# Swap by swap: a minibinder against a PepSY domain-containing protein

The target is a PepSY domain-containing protein from Pseudomonadota.

Target sequence: MNLTFHTATSLLTCIFTFPACATGMFECEATEKSAWLTETQVTEKLTSDGWQVRRMKEDGGCWEVYGTTPEGQRVEVYVHPVSGEVLLINQRGTILYRKES

Starting binder: QNLSHHIKRIIKTLKKIEATIKEIRELMKIAAQLRKLLKAAKKSGSPAEPAIAAQLKEAYSRIEDAESPLLFHLNQL

Predicted starting complex, target first:
Amino acid sequence: MNLTFHTATSLLTCIFTFPACATGMFECEATEKSAWLTETQVTEKLTSDGWQVRRMKEDGGCWEVYGTTPEGQRVEVYVHPVSGEVLLINQRGTILYRKES
Amino acid sequence: QNLSHHIKRIIKTLKKIEATIKEIRELMKIAAQLRKLLKAAKKSGSPAEPAIAAQLKEAYSRIEDAESPLLFHLNQL
Repeated sequence: MNLTFHTATSLLTCIFTFPACATGMFECEATEKSAWLTETQVTEKLTSDGWQVRRMKEDGGCWEVYGTTPEGQRVEVYVHPVSGEVLLINQRGTILYRKES
Repeated sequence: QNLSHHIKRIIKTLKKIEATIKEIRELMKIAAQLRKLLKAAKKSGSPAEPAIAAQLKEAYSRIEDAESPLLFHLNQL
């Protein structure tokens, strides 16, 4: 009786795996992949600060995260892949935060 | 400033817009397919209906997410 739920979960995972294109406008420095934080590590860092994380992808040498700020704003966030530092927060074309260089 | 540098930045932004639109188009194709599957599942009483509905909701969520970088890139022009 429980096999249909496992099958449905597998279908959900598979249908959204298509070739990723670089869509972000923010670029991080080139770094070695072995030094990168994992998706889980980035998620834990953000959720510990009150964020909700829906998904993320690699883009422009950064982790590009889709989620919700602690204040409830639906955003796109660029995270440094090694340090886990939030570099840019974009809400539908409005920059909510940009780390000063 | 070097004009060639500004032109290269604009071309890069246009390529990002194109990539984002392509992603949205692919998600819209997936959503259209899922709407057809959902209609068929409802008609046949298929036990897959809740899973198809969840996939359709996820497709719309991803379209909404992709609008964020698209609007950002459009604002850069």

No experiment stands behind these structures or binding outcomes; all are computed predictions.

## Trial 1: Q55→Y + S61→K

In the binder's helix 2, Q55 rests against target L12 and I15, while S61 hydrogen-bonds to target R74. The variant is predicted to bind less tightly than the incumbent, the best design so far (here, the starting binder). No reliable pose emerges, and neither swap can be blamed alone.

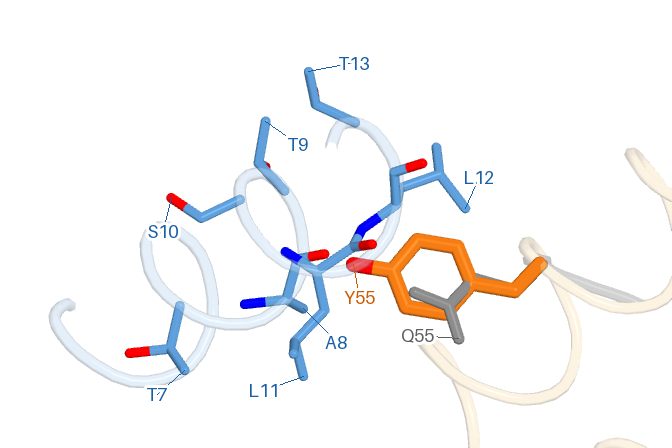
Q55→Y overlaid on the earlier pose near target L11, L12 and T13, with the old side chain gray, the new one orange and target residues blue. These views use one predicted model apiece and draw its polar contacts as dashes; some don't hold up in repeat predictions, and the text doesn't count them.

## Trial 2: K22→R

Binder K22, in helix 1, has no lasting contact with the target. The predicted consequence for complex formation: no real difference. Arginine keeps the positive charge and likewise finds no partner, so the incumbent stays.

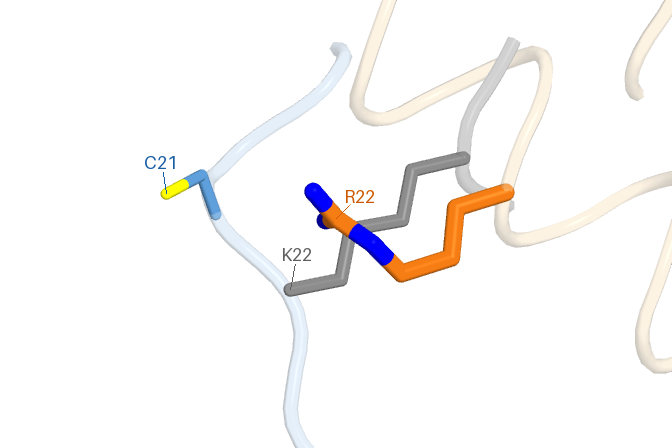
K22→R, with target C21.

## Trial 3: I7→L

Binder I7, also in helix 1, does not engage the target. The swap does not appreciably alter predicted binding. Leucine is similarly hydrophobic and makes no steady contact either.

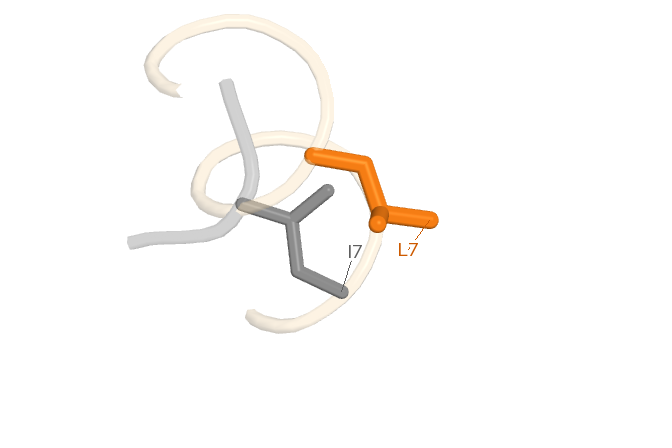
I7→L, with no target residue close enough to draw.

## Trial 4: F72→Q

Binder F72, late in helix 2, lies against target M25 and I95. The variant is modelled to bind about as tightly as the incumbent and is not kept. Glutamine touches both partners plus target G93, although helix 1 loses contacts with target T23 and F18. The aromatic ring appears dispensable.

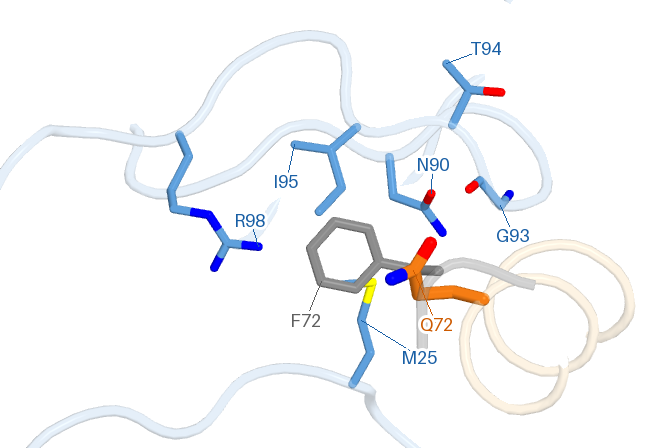
F72→Q among target M25, G93 and I95.

## Trial 5: T20→H

Binder T20, in helix 1, leans on target T23. The swap brings a predicted gain in binding and is carried forward.

Histidine has no steady contact itself, but the pose shifts. Binder K12 and K16 reach target M25, K16 trades target T23 and G24 for a salt bridge with target D59, and binder E23 leaves target F18. The benefit may therefore come indirectly, through repositioning.

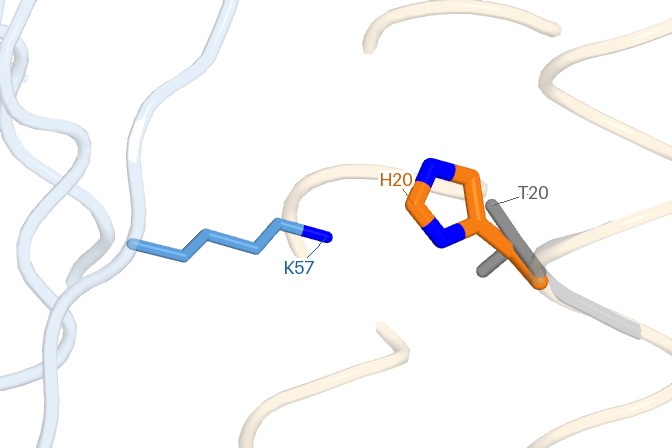
T20→H near target K57, with the old binder overlaid on the new pose.

## Trial 6: Q1→E

Q1 sits in the binder's N-terminal loop, without a target partner. The swap leaves predicted binding essentially unaltered. Glutamate stays unengaged, and a new hydrogen bond from binder R9 to the backbone of target T23 brings no evident advantage.

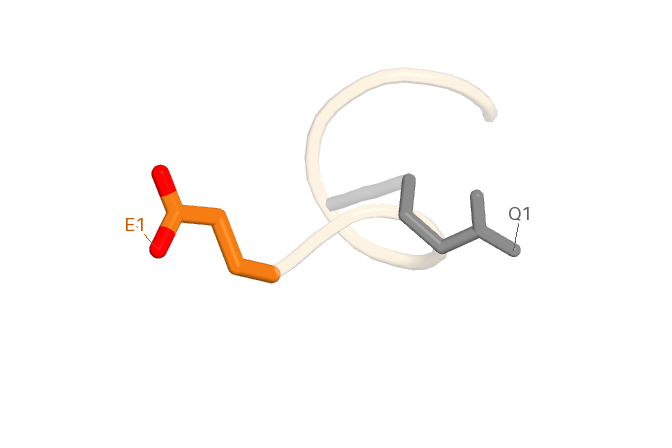
Q1→E, with no target residue nearby.

## Trial 7: K12→I + D65→S

Binder K12, in helix 1, touches target M25 and pairs with target E27. Binder D65, in helix 2, lies against target Y66 and forms salt bridges with target R54, R55 and R74. The variant is predicted to bind far less tightly than the incumbent and cannot be placed reliably. Removing a carboxylate from among three arginines is a plausible cause, though losing K12 may also matter.

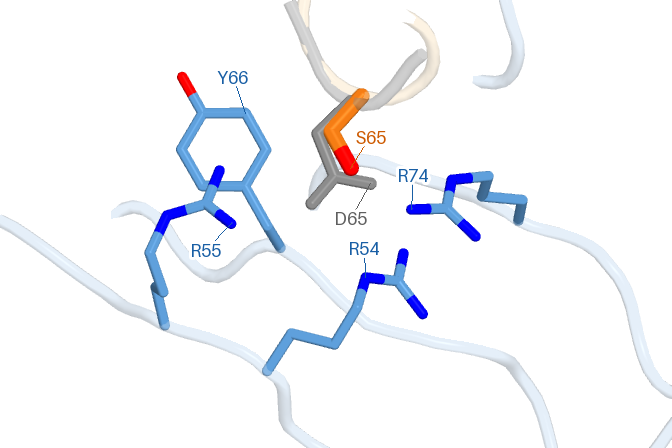
D65→S overlaid on the earlier pose, with target R54, R55, Y66 and R74.

## Trial 8: E64→Q + N75→L

In the binder's helix 2, E64 forms a salt bridge with target R74, and N75 hydrogen-bonds to the backbone of target G93. The computed effect on complex formation is negligible. Both new side chains still touch those partners without the polar bonds, suggesting that neither bond is essential.

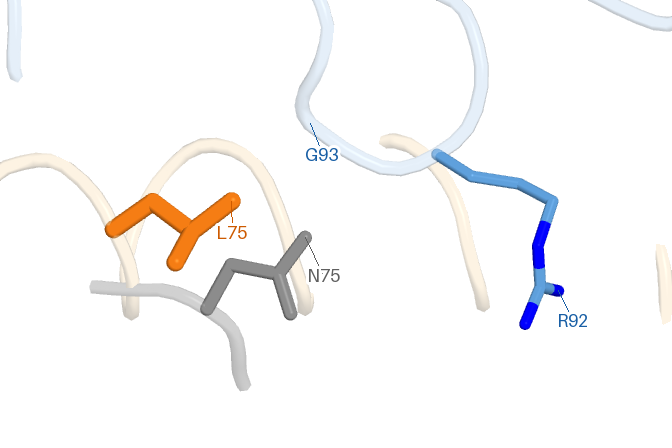
N75→L beside target R92 and G93.

## Trial 9: E67→W + Q76→Y

On the same helix, binder E67 pairs with target R92, and Q76 touches target T23 and G24. These swaps do not noticeably change predicted binding. Tryptophan lies against R92, perhaps compensating for the lost salt bridge, while tyrosine retains only G24. The incumbent still carries just T20→H.

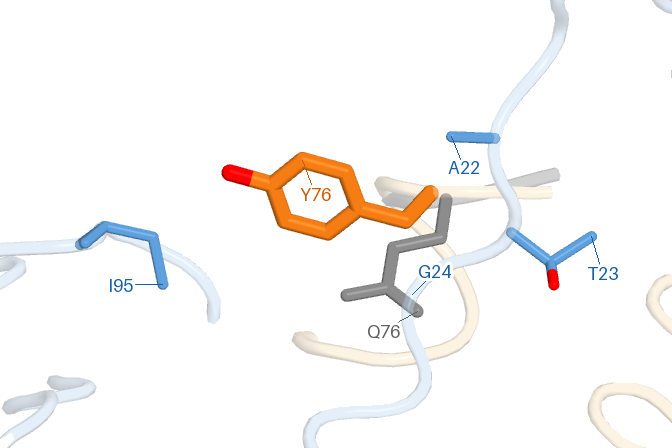
Q76→Y near target A22, T23, G24 and I95.

## Trial 10: E23→N + P69→A

Binder E23, in helix 1, now lacks a steady partner; P69, in helix 2, sits against target Y66 and E76. The variant is predicted to bind more tightly than the incumbent and replaces it.

Asparagine makes no lasting contact, and alanine only grazes target E64, Y66 and E76. In the shifted pose, binder S68 gains hydrogen bonds to target E76 and N90. Binder K12 and K16 leave target M25, and binder D65 approaches the like-charged E76. Removing a proline may let helix 2 settle more favorably, but neither swap is tested alone.

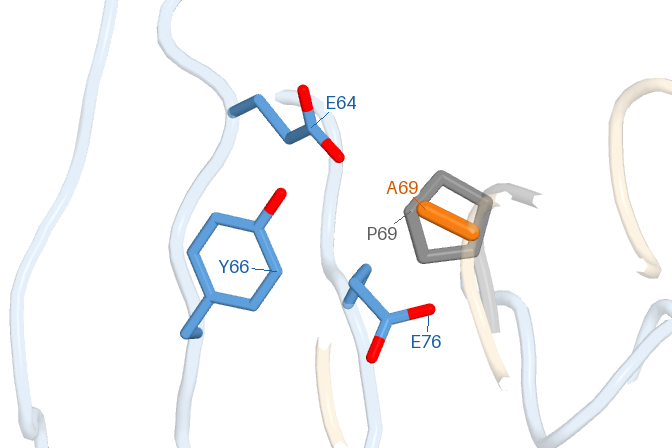
P69→A with target E64, Y66 and E76.

## Trial 11: N75→Q

Binder N75 hydrogen-bonds to the backbone of target G93. Lengthening it makes little difference to predicted complex formation, so asparagine stays. Glutamine preserves the bond and also rests against G93; either amide seems to serve.

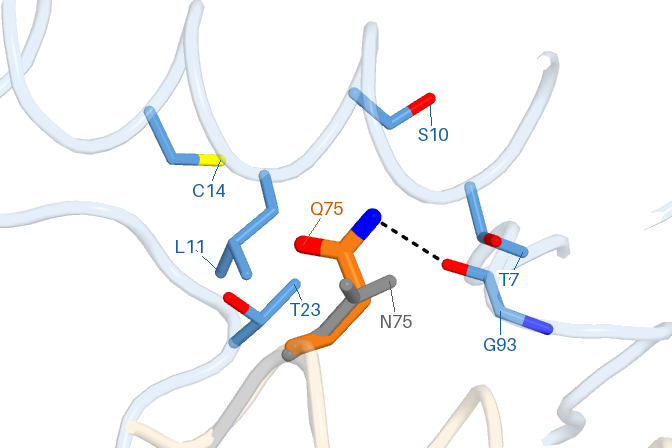
N75→Q with target residues including L11, T23 and G93.

## Trial 12: L34→P

Binder L34, in helix 1, touches target I15 in the starting design but has no steady partner now. The swap leaves modelled binding about the same and is not adopted. Proline makes no contact either; since it usually disrupts helices, this tolerance deserves caution.

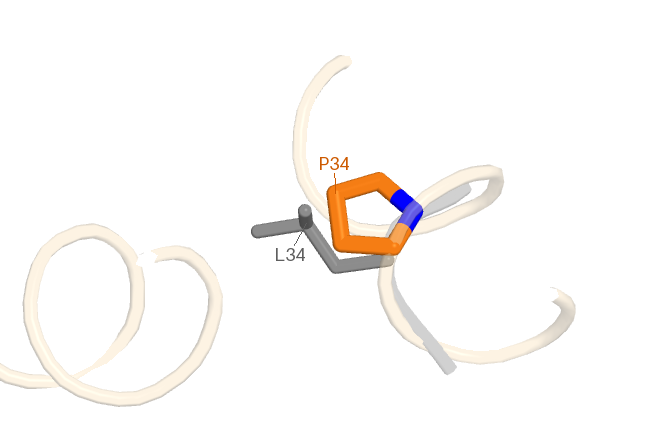
L34→P, with no target residue in drawing range.

## Trial 13: N23→S

Binder N23 has no persistent target contact. The variant is expected to bind about as tightly as the incumbent, which stays. The pose moves, but serine, another small polar residue, also goes unpartnered.

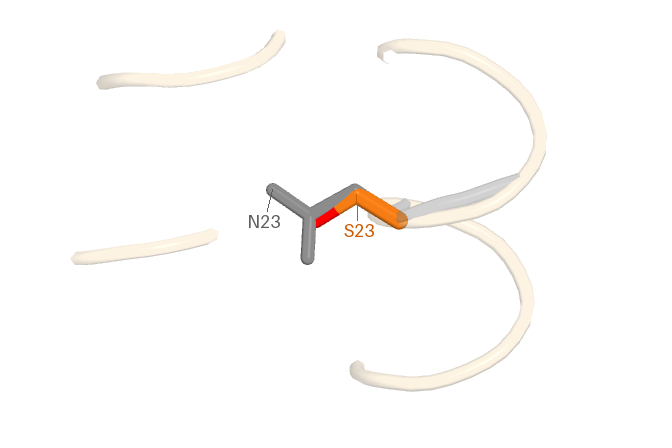
N23→S, with no target residue close by.

## Trial 14: E64→H

Binder E64 lies along target R74 and pairs with its charge. The predicted consequence for complex formation is a large loss, with no trustworthy pose. Charge alone seems an insufficient explanation, because neutral glutamine is tolerated in trial 8, albeit alongside another swap in an earlier incumbent. Histidine's ring may fit poorly where a flexible side chain can follow the arginine.

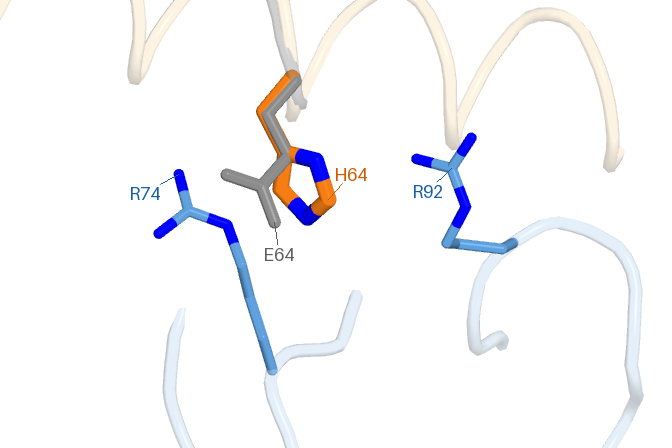
E64→H overlaid on the earlier pose, with target R74 and R92.

## Trial 15: I11→E + L34→V

Neither I11 nor L34, both in the binder's helix 1, steadily touches the target. Together the swaps boost predicted binding, and both are carried forward.

The new residues are also unpartnered, but the pose shifts. Binder K16 returns to target T23 and G24, giving up target D59; binder H20 hydrogen-bonds to the backbone of T23; and binder F72 leaves target Y78. A better fit against this target loop may help, though the contacts do not explain how either swap produces it.

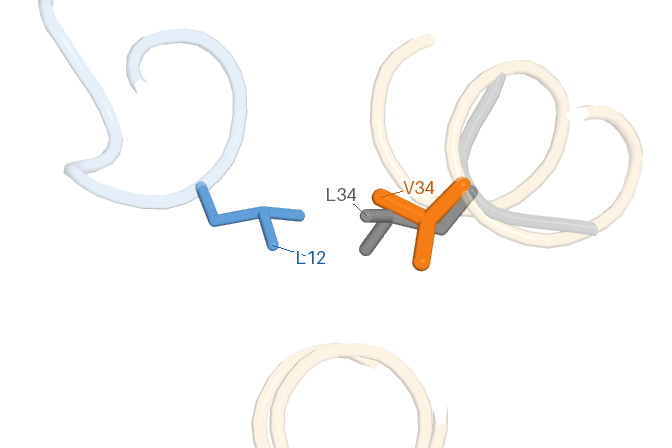
L34→V near target L12.

## Trial 16: Q55→K + S68→T

Binder Q55 touches target L12, while S68, further along helix 2, hydrogen-bonds to target E76, N90 and the backbone of R92. The variant is predicted to bind far less tightly than the incumbent.

Lysine finds no partner. Threonine keeps only its backbone bond to N90 and its contact with R92, and in the shifted pose binder K16 and H20 lose their hydrogen bonds. Threonine's extra methyl may crowd a snug polar site, although lysine could share the blame.

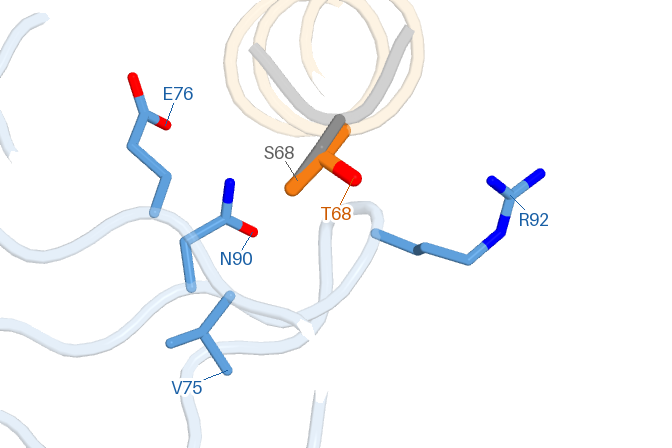
S68→T among target V75, E76, N90 and R92.

## Trial 17: R62→H

Binder R62, in helix 2, presses against target R55, placing two positive charges together. The swap yields a predicted gain in binding and enters the incumbent.

Histidine hydrogen-bonds to R55 and touches target F18. As the pose adjusts, binder N23 meets target C21 and binder L27 and I30 meet target P19, while binder K16 leaves target T23. A mostly neutral ring probably relieves repulsion while suiting both the arginine and its aromatic neighbor.

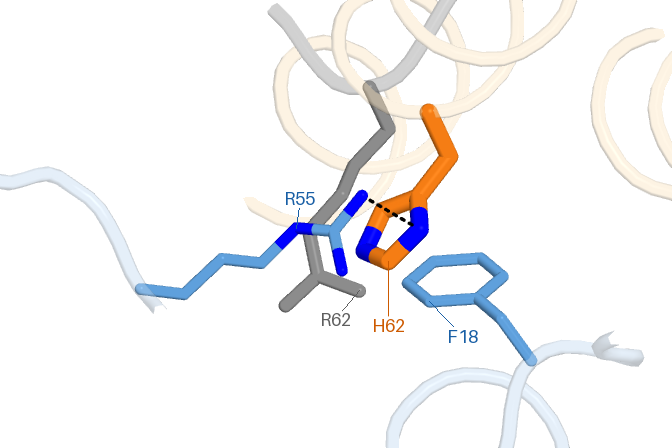
R62→H beside target F18 and R55.

## Trial 18: K16→D + H62→N

Binder K16 hydrogen-bonds to the backbone of target G24, and H62 engages target F18 and R55. These swaps sharply reduce predicted binding, leaving no dependable pose. Aspartate cannot donate a hydrogen bond as lysine does, and asparagine lacks histidine's ring; either change could be responsible.

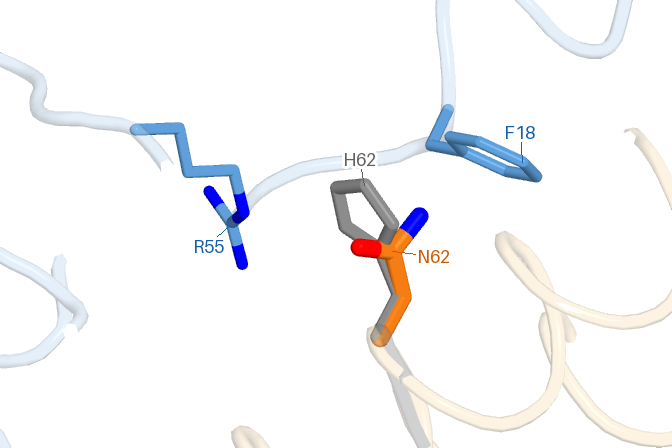
H62→N overlaid on the earlier pose, with target F18 and R55.

## The final design

The best design, from trial 17, carries I11→E + T20→H + E23→N + L34→V + R62→H + P69→A. It is predicted to bind far more tightly than the starting binder, with a confidently modelled interface.

Final binder: QNLSHHIKRIEKTLKKIEAHIKNIRELMKIAAQVRKLLKAAKKSGSPAEPAIAAQLKEAYSHIEDAESALLFHLNQL

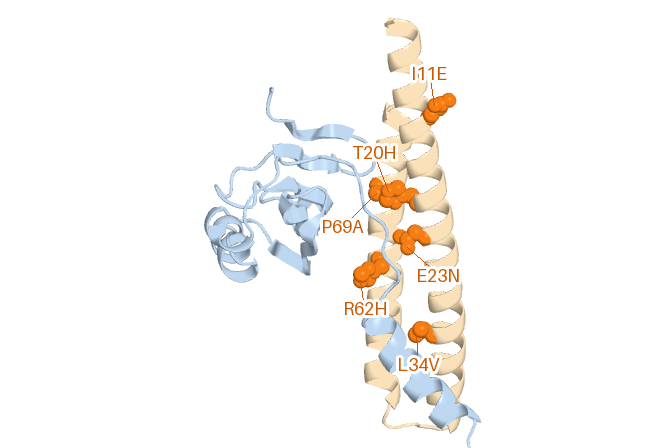
The final complex, with the target pale blue, the binder pale orange and changed side chains as orange spheres.

## What this target wants

The predictions favor a polar center on helix 2, facing the target's arginine-rich strands. Binder D65 offers a carboxylate to target R54, R55 and R74, while binder S61 and a flexible glutamate or glutamine at 64 also meet R74. Histidine suits position 62 better than arginine. A small serine at 68 bonds to target E76, N90 and R92, and the favored design has alanine rather than proline next to it.

On helix 1, the models favor hydrogen bonding from binder K16 and H20 to the backbone of target G24 and T23, with hydrophobic L27, I30, V34 and L37 covering target L11, I15, F18 and P19. Binder positions 67, 72, 75 and 76 tolerate the swaps tried.

The predictions argue against histidine at binder position 64 and a positive charge beside target R55. Paired swaps also counsel caution over replacing binder K12, K16, Q55, S61, H62, D65 or S68, although their individual contributions remain unresolved. Every predicted gain comes with a shifted pose, so judge each swap across the whole interface.